Biochemist: The target is pantetheine-phosphate adenylyltransferase from Eubacteriales: MTKKAVITGSFNPVTSGHLFLLEQAQKLFDEVYMVILTNPEKTYKLSLEKRLSLLKDAVKPFDNVKIFAYDGFACDFCLSVGANLMLRGVRNDKDLQYELDLRRQNLEYKGIDTMILVTDEKHKNVSSTYVREHGHE

The starting nanobody, also numbered sequentially, is: QVQLVESGGGLVQPGGRLRLSCAASGFTDEILMMQWYRQSPGTERELVAAILIDSGSTDYGDSVKGRFTISRDNAKTTVYLEMNSLKPEDTATYYCSAVTEIRTYWGRGTQVTVSS

A model of the two together, with the target as the first chain:
């Protein structure tokens, strides 16, 4: 049975924290989907084209990574590709509470669980906002 | 110009069958996955079926598993939804979607009505 994981996000832009998640996911899963979730009601600082370009460049060192830009619920994407788990990262207590709420909603909606990874110390304070303001780290 | 055109909807009695088609045209980016969704008034869209275009791997929503089959033509530009053992709760507008690296595209939908 092929183990598949889904990493979702706006990737606005992709960060070293996201790449840490991908690195861990490749140790545990056979295929990893990196999914840009689009929301036409949100305004993003970076265009989808730019976010996609940066993401493609960042994942080049990794094997068996597939990129999708998806307009829909993350759980429906998971079901569509036969993925059993979403993978999310947390840096602090505020992130954790947010991710626990999302996990509960996703379990209730379609029974898709979430594996939550704590970002290591060197990535702890990196966010897409930080990267936009200070350059790539 | 990118288009997704659904066809094959209609009125059918409970226990009947229908075959929906979704033809994709005008795409300049590779279609990675095609899906069928459905929506009744006052509800959110529900995933019905999906097919990964390159591998042909398929997946289904629980409510239709065993009754519906998604497939694609040899040219990989048209997907089908064979719907068997139709029930009144299958009544909905059925939408086709195409997912690429750069965005998701939606068709305008085709109506399926199951009633006696």
């Amino acid at each position: 049975m092929t183990k598949k994981a889904v990493i979702t996000g706006s990737f606005n832009p992709v960060t070293s924290g996201h790449l840490f998640l991908l690195e861990q996911a490749q140790k545990l899963f056979d295929e990893v989907y990196m999914v840009i979730l689009t929301n036409p009601e949100k305004t993003y600082k970076l265009s989808l084209e730019k976010r996609l370009s940066l993401l493609k460049d960042a994942v080049k060192p990794f094997d068996n990574v597939k990129i999708f830009a998806y307009d829909g619920f993350a759980c429906d994407f998971c079901l569509s590709v036969g993925a059993n788990l979403m993978l999310r990262g947390v840096r602090n207590d505020k992130d954790l509470q947010y991710e626990l709420d999302l996990r509960r909603q996703n379990l209730e909606y379609k029974g898709i669980d979430t594996m939550i990874l704590v970002t290591d110390e060197k990535h702890k304070n990196v966010s897409s906002t930080y990267v936009r303001e200070h350059g790539h780290e | 110009q990118v288009q997704l055109v659904e066809s094959g909807g209609g009125l059918v009695q409970p226990g009947g069958r229908l075959r929906l088609s979704c033809a994709a045209s005008g795409f300049t980016d590779e279609i990675l996955m095609m899906q069928w969704y459905r929506q009744s008034p006052g509800t959110e869209r529900e995933l019905v079926a999906a097919i990964l275009i390159d591998s042909g791997s398929t997946d289904y929503g629980d409510s239709v598993k065993g009754r519906f089959t998604i497939s694609r033509d040899n040219a990989k530009t048209t997907v089908y939804l064979e719907m068997n053992s139709l029930k009144p709760e299958d009544t909905a507008t059925y939408y086709c979607s195409a997912v690429t690296e750069i965005r998701t595209y939606w068709g305008r939908g085709t109506q399926v009505t199951v009633s006696s």

How does it sit?

Structural biologist: Its CDRs and framework cover the target's F68–Y70 strand and D76–V81 helix, with binder Q35 and Y37 hydrogen-bonding to target Y70. All structures and outcomes here are computed predictions, untested by experiment.

Biochemist: Binder L32 rests on target F68, and binder L52 grazes target Y33 and V81. Do L32I and L52K together hurt binding?

Structural biologist: Yes, predicted binding falls sharply, with no reliable pose. Altered branching or the added charge could be responsible.

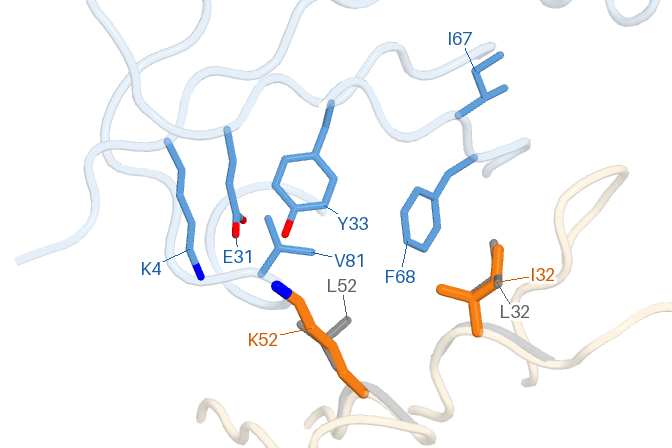
L32I and L52K overlaid on the earlier pose near target F68, Y33 and V81, with old side chains gray, new ones orange and target residues blue. Throughout, dashed lines are the polar contacts of just the one model drawn; only those that persist from model to model count as bonds in the text.

Biochemist: Binder M33 nestles against target Y70, F77 and S80. Does binding survive M33F intact?

Structural biologist: No, it is predicted to weaken, and the placement becomes uncertain. A rigid ring probably fits poorly where methionine can bend.

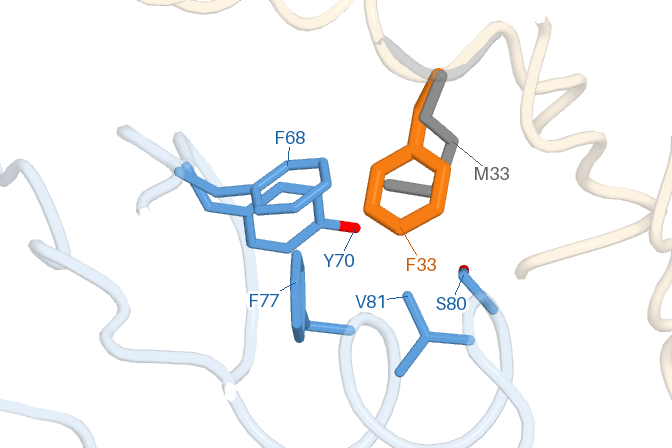
M33F overlaid on the earlier pose near target Y70, F77 and S80.

Biochemist: Is L52Y, at the binder position skimming target Y33 and V81, likely to make it stickier?

Structural biologist: No, it is predicted to be less sticky, with no dependable pose. Leucine's light contacts don't explain that, though tyrosine may be too bulky.

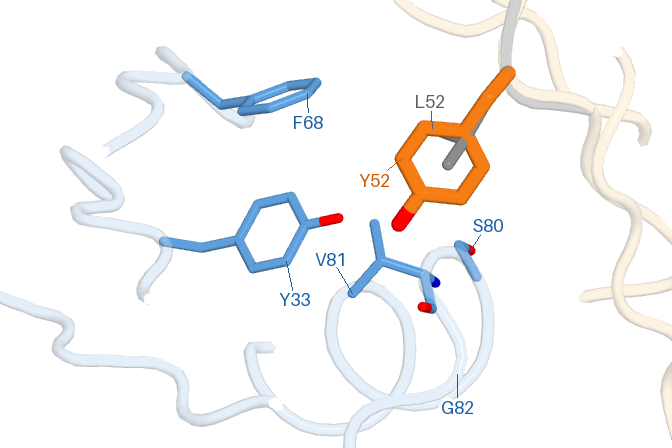
L52Y overlaid on the earlier pose near target Y33 and V81.

Biochemist: Binder L32 meets target F68, and binder I102 meets the target's L52. Do L32V and I102Y hurt binding?

Structural biologist: Yes, badly in the prediction, which finds no convincing arrangement. Valine may fall short or tyrosine may crowd the target; the pairing hides which.

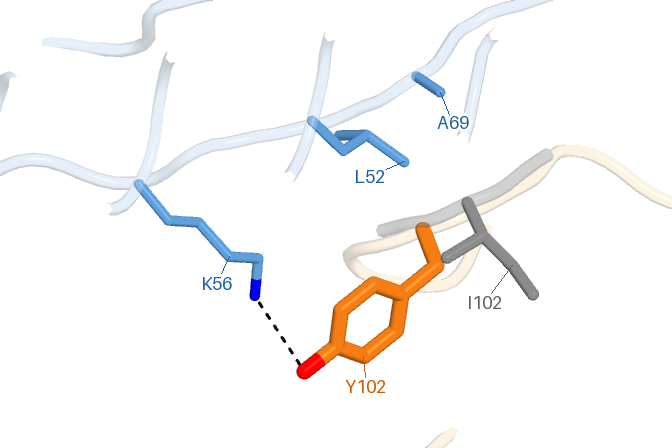
I102Y near target L52, K56 and A69.

Biochemist: Binder Q35 hydrogen-bonds to target Y70 and S80, and binder T104 to the backbone of target A69 and D71. Does binding survive Q35L with T104L?

Structural biologist: No, modelled binding weakens greatly and the pose is unresolved. Leucine side chains cannot hydrogen-bond, so polar partners are probably left unsatisfied.

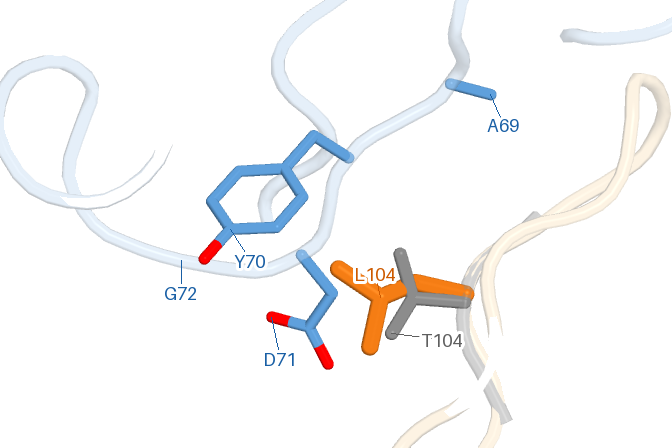
T104L overlaid on the earlier pose near target A69, Y70 and D71.

Biochemist: Is T104L likely to make it stickier alongside V99I, where the binder's valine touches target F68 and Y70?

Structural biologist: No, expected binding is far weaker, with no trustworthy pose. Both variants carrying T104L lose its hydroxyl, a plausible cause, but neither isolates it.

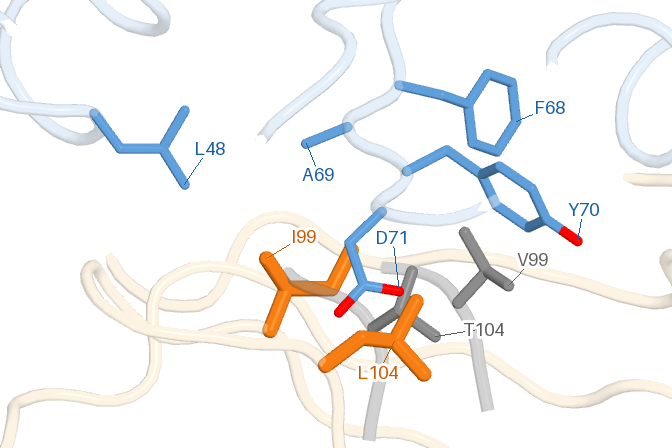
T104L and V99I near target F68, A69, Y70 and D71.

Biochemist: Binder L32 and V99 both lean on target F68. Do L32E and V99G hurt binding?

Structural biologist: Yes, the predicted loss is large and the docking uncertain. Together they probably strip hydrophobic cover from that ring.

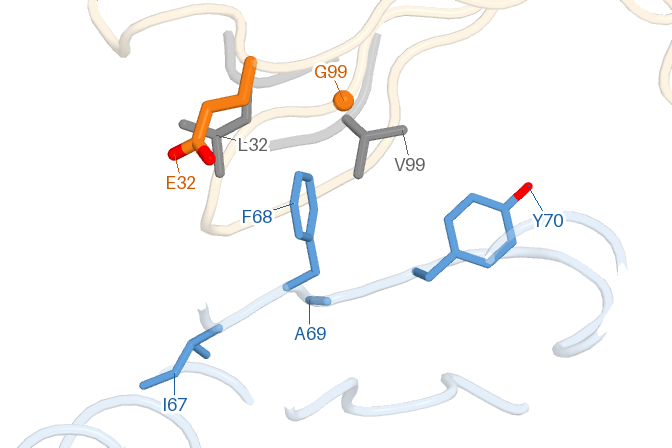
V99G and L32E near target F68 and Y70.

Biochemist: Binder D59 lies against target S80. Does binding survive D59M intact?

Structural biologist: Yes, and it is predicted to improve, making this the best design so far. M59 reaches target L79 as well as S80, and binder L52 settles against target V81. A long nonpolar side chain seems to suit this helix surface better than a short acid.

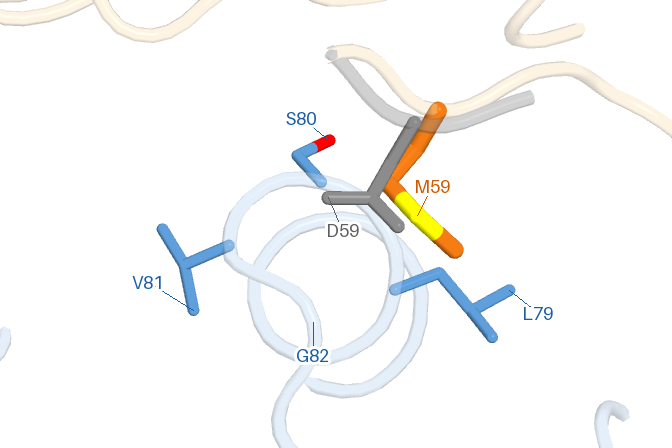
D59M near target L79, S80 and V81.

Biochemist: With M59 kept, is L32Q, at the binder's contact with target F68, likely to make it stickier?

Structural biologist: No, predicted binding is about the same, so the mutation is set aside. Glutamine still touches F68, apparently substituting adequately for leucine, and binder E44 picks up target F73.

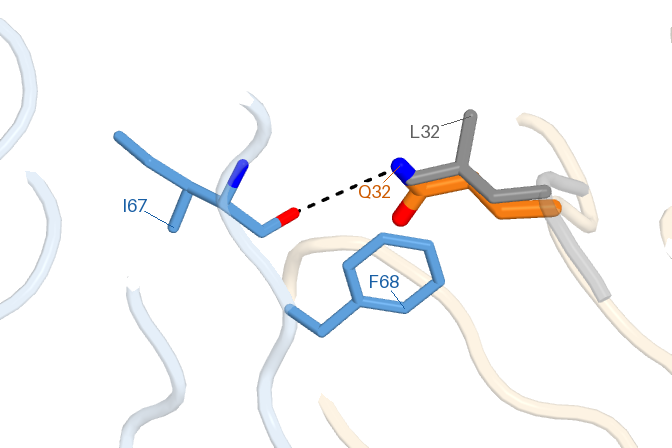
L32Q near target I67 and F68.

Biochemist: Binder M33 contacts target Y70, F77 and S80, and binder L52 now contacts target V81. Do M33S and L52Q hurt binding?

Structural biologist: Yes, computed binding drops steeply, with no settled pose. Polar replacements probably give up hydrophobic packing along the helix, though their shares are unknown.

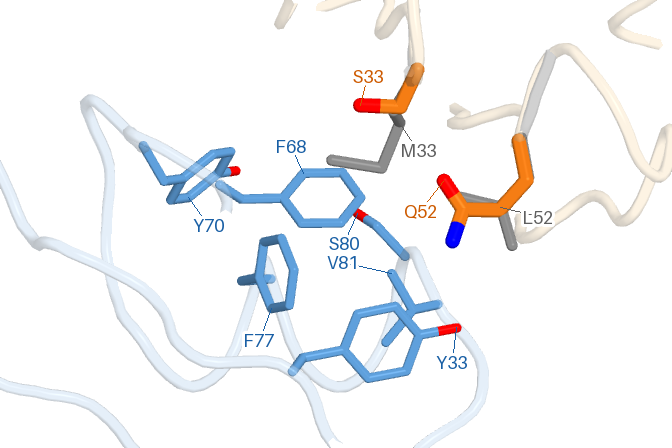
M33S and L52Q overlaid on the earlier pose near target Y70, F77, S80 and V81.

Biochemist: Binder A50 and L52 sit against target S80 and V81, respectively. Does binding survive A50G with L52A?

Structural biologist: No, it is predicted to weaken greatly, and no placement is convincing. Trimming both may leave a gap beside the helix.

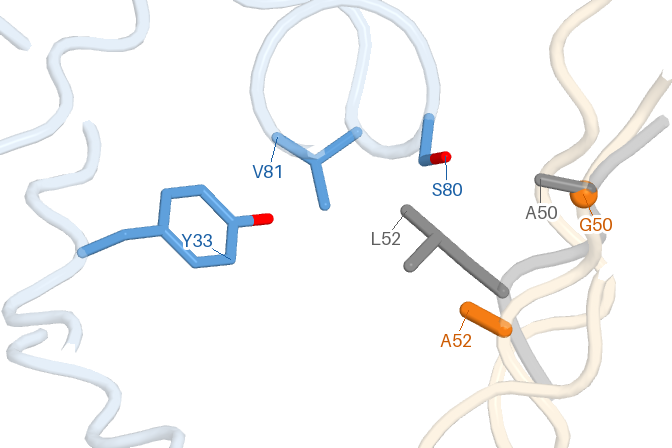
A50G and L52A near target S80 and V81.

Biochemist: Binder R103 only brushes target A69. Is R103G likely to make it stickier?

Structural biologist: Yes, it is predicted to be stickier, and becomes the best design so far. Glycine also hardly touches A69, but binder T104 gains contact with target Y70. Backbone freedom may let CDR3 settle closer.

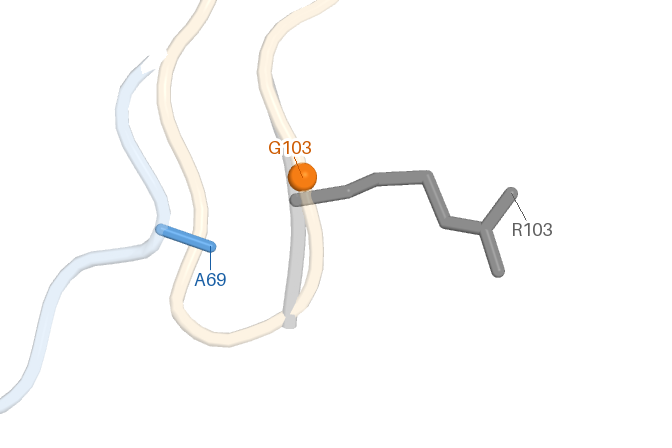
R103G near target A69.

Biochemist: With M59 and G103 kept, does V99T hurt binding, given the binder valine's contacts with target F68 and Y70?

Structural biologist: Yes, predicted binding weakens. Threonine keeps F68 but loses Y70, and binder T100 loses its backbone hydrogen bond to target A69. The shape is similar, so the hydroxyl is probably unwelcome beside these rings.

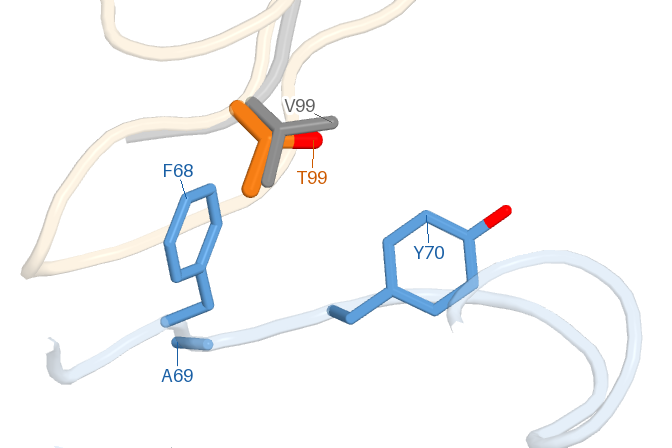
V99T near target F68, A69 and Y70.

Biochemist: Binder L32 still touches target F68, and binder I102 the target's L52. Does binding survive L32Q with I102S?

Structural biologist: Yes, and it improves in the prediction, so both join the best design so far. Q32 keeps F68 and hydrogen-bonds to the backbone of target I67, while S102 only skims target L48, L52 and A69. Binder T104 gains a backbone hydrogen bond to A69, though binder R45 loses a salt bridge to target D71. L32Q alone was neutral earlier, so serine may help the strands pair, but I102S is never tested alone.

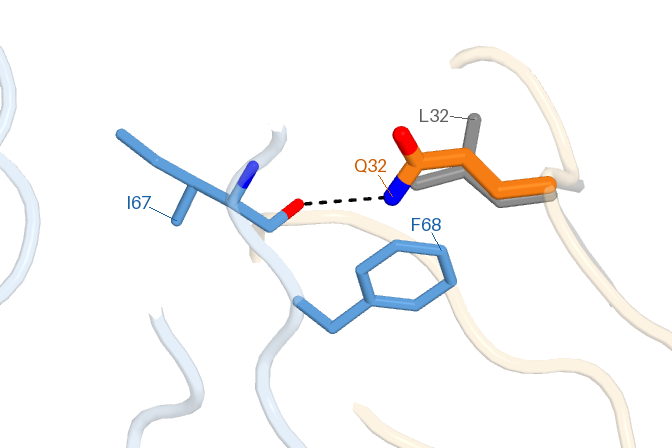
L32Q near target I67 and F68.

Biochemist: Back at binder V99, against target F68 and Y70, is V99L likely to make it stickier?

Structural biologist: No, it is predicted to be far less sticky. Leucine keeps both rings and adds target F77, but binder M33 and T104 lose contact with Y70. The extra bulk seems to displace its neighbours.

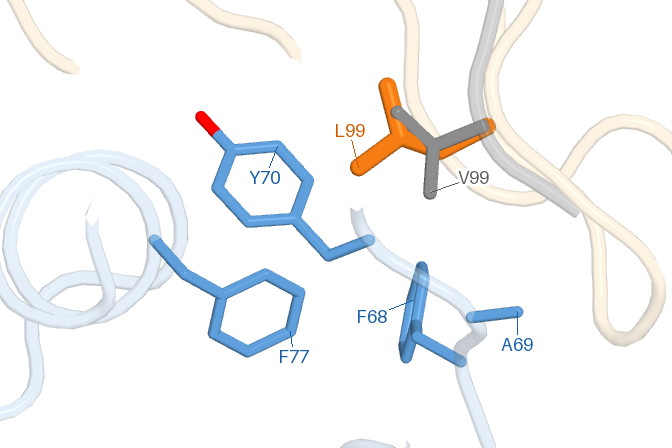
V99L near target F68, Y70 and F77.

Biochemist: Binder S102 lightly touches target L48, L52 and A69. Does S102P hurt binding?

Structural biologist: Yes, modelled binding weakens. Proline keeps those light contacts, but the backbone bond to target A69 shifts from binder T100 to E101. Binder Q32 loses its bond to target I67, and binder M33 trades target Y70 for V81. Proline's rigidity probably distorts the loop.

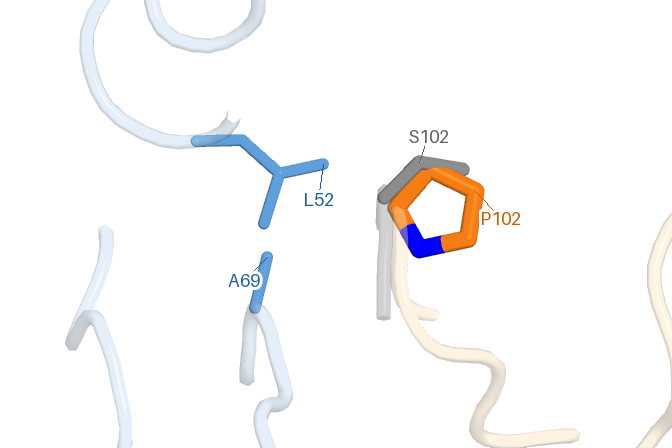
S102P near target L52 and A69.

Biochemist: Which design is best overall?

Structural biologist: The one carrying L32Q, D59M, I102S and R103G, with a confidently modelled interface and far better predicted binding than the start: QVQLVESGGGLVQPGGRLRLSCAASGFTDEIQMMQWYRQSPGTERELVAAILIDSGSTMYGDSVKGRFTISRDNAKTTVYLEMNSLKPEDTATYYCSAVTESGTYWGRGTQVTVSS

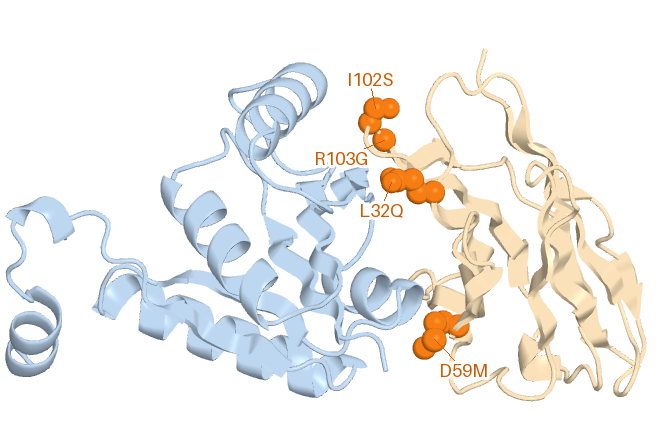
The final complex, with the target pale blue, the binder pale orange and side chains that differ from the start as orange spheres.

Biochemist: What does this target want from a binder?

Structural biologist: The predictions favor snug nonpolar packing around target F68, Y70 and F77, from valine at binder 99 and methionine at 33. Along target L79–V81, they favor methionine at binder 59, with A50 and L52 retained.

Polar contacts frame that core: binder Q32, T100 and T104 bond to the target strand's backbone, Q35 and Y37 to target Y70, W106 to target D71, and E101 pairs with target K56. Small residues appear to suit binder 102 and 103.

The predictions argue against aromatic rings at binder 33 or 52, leucine or threonine at 99, and proline at 102. Replacing the polar groups at 35 and 104 with leucine also looks costly, though that evidence comes only from paired mutations.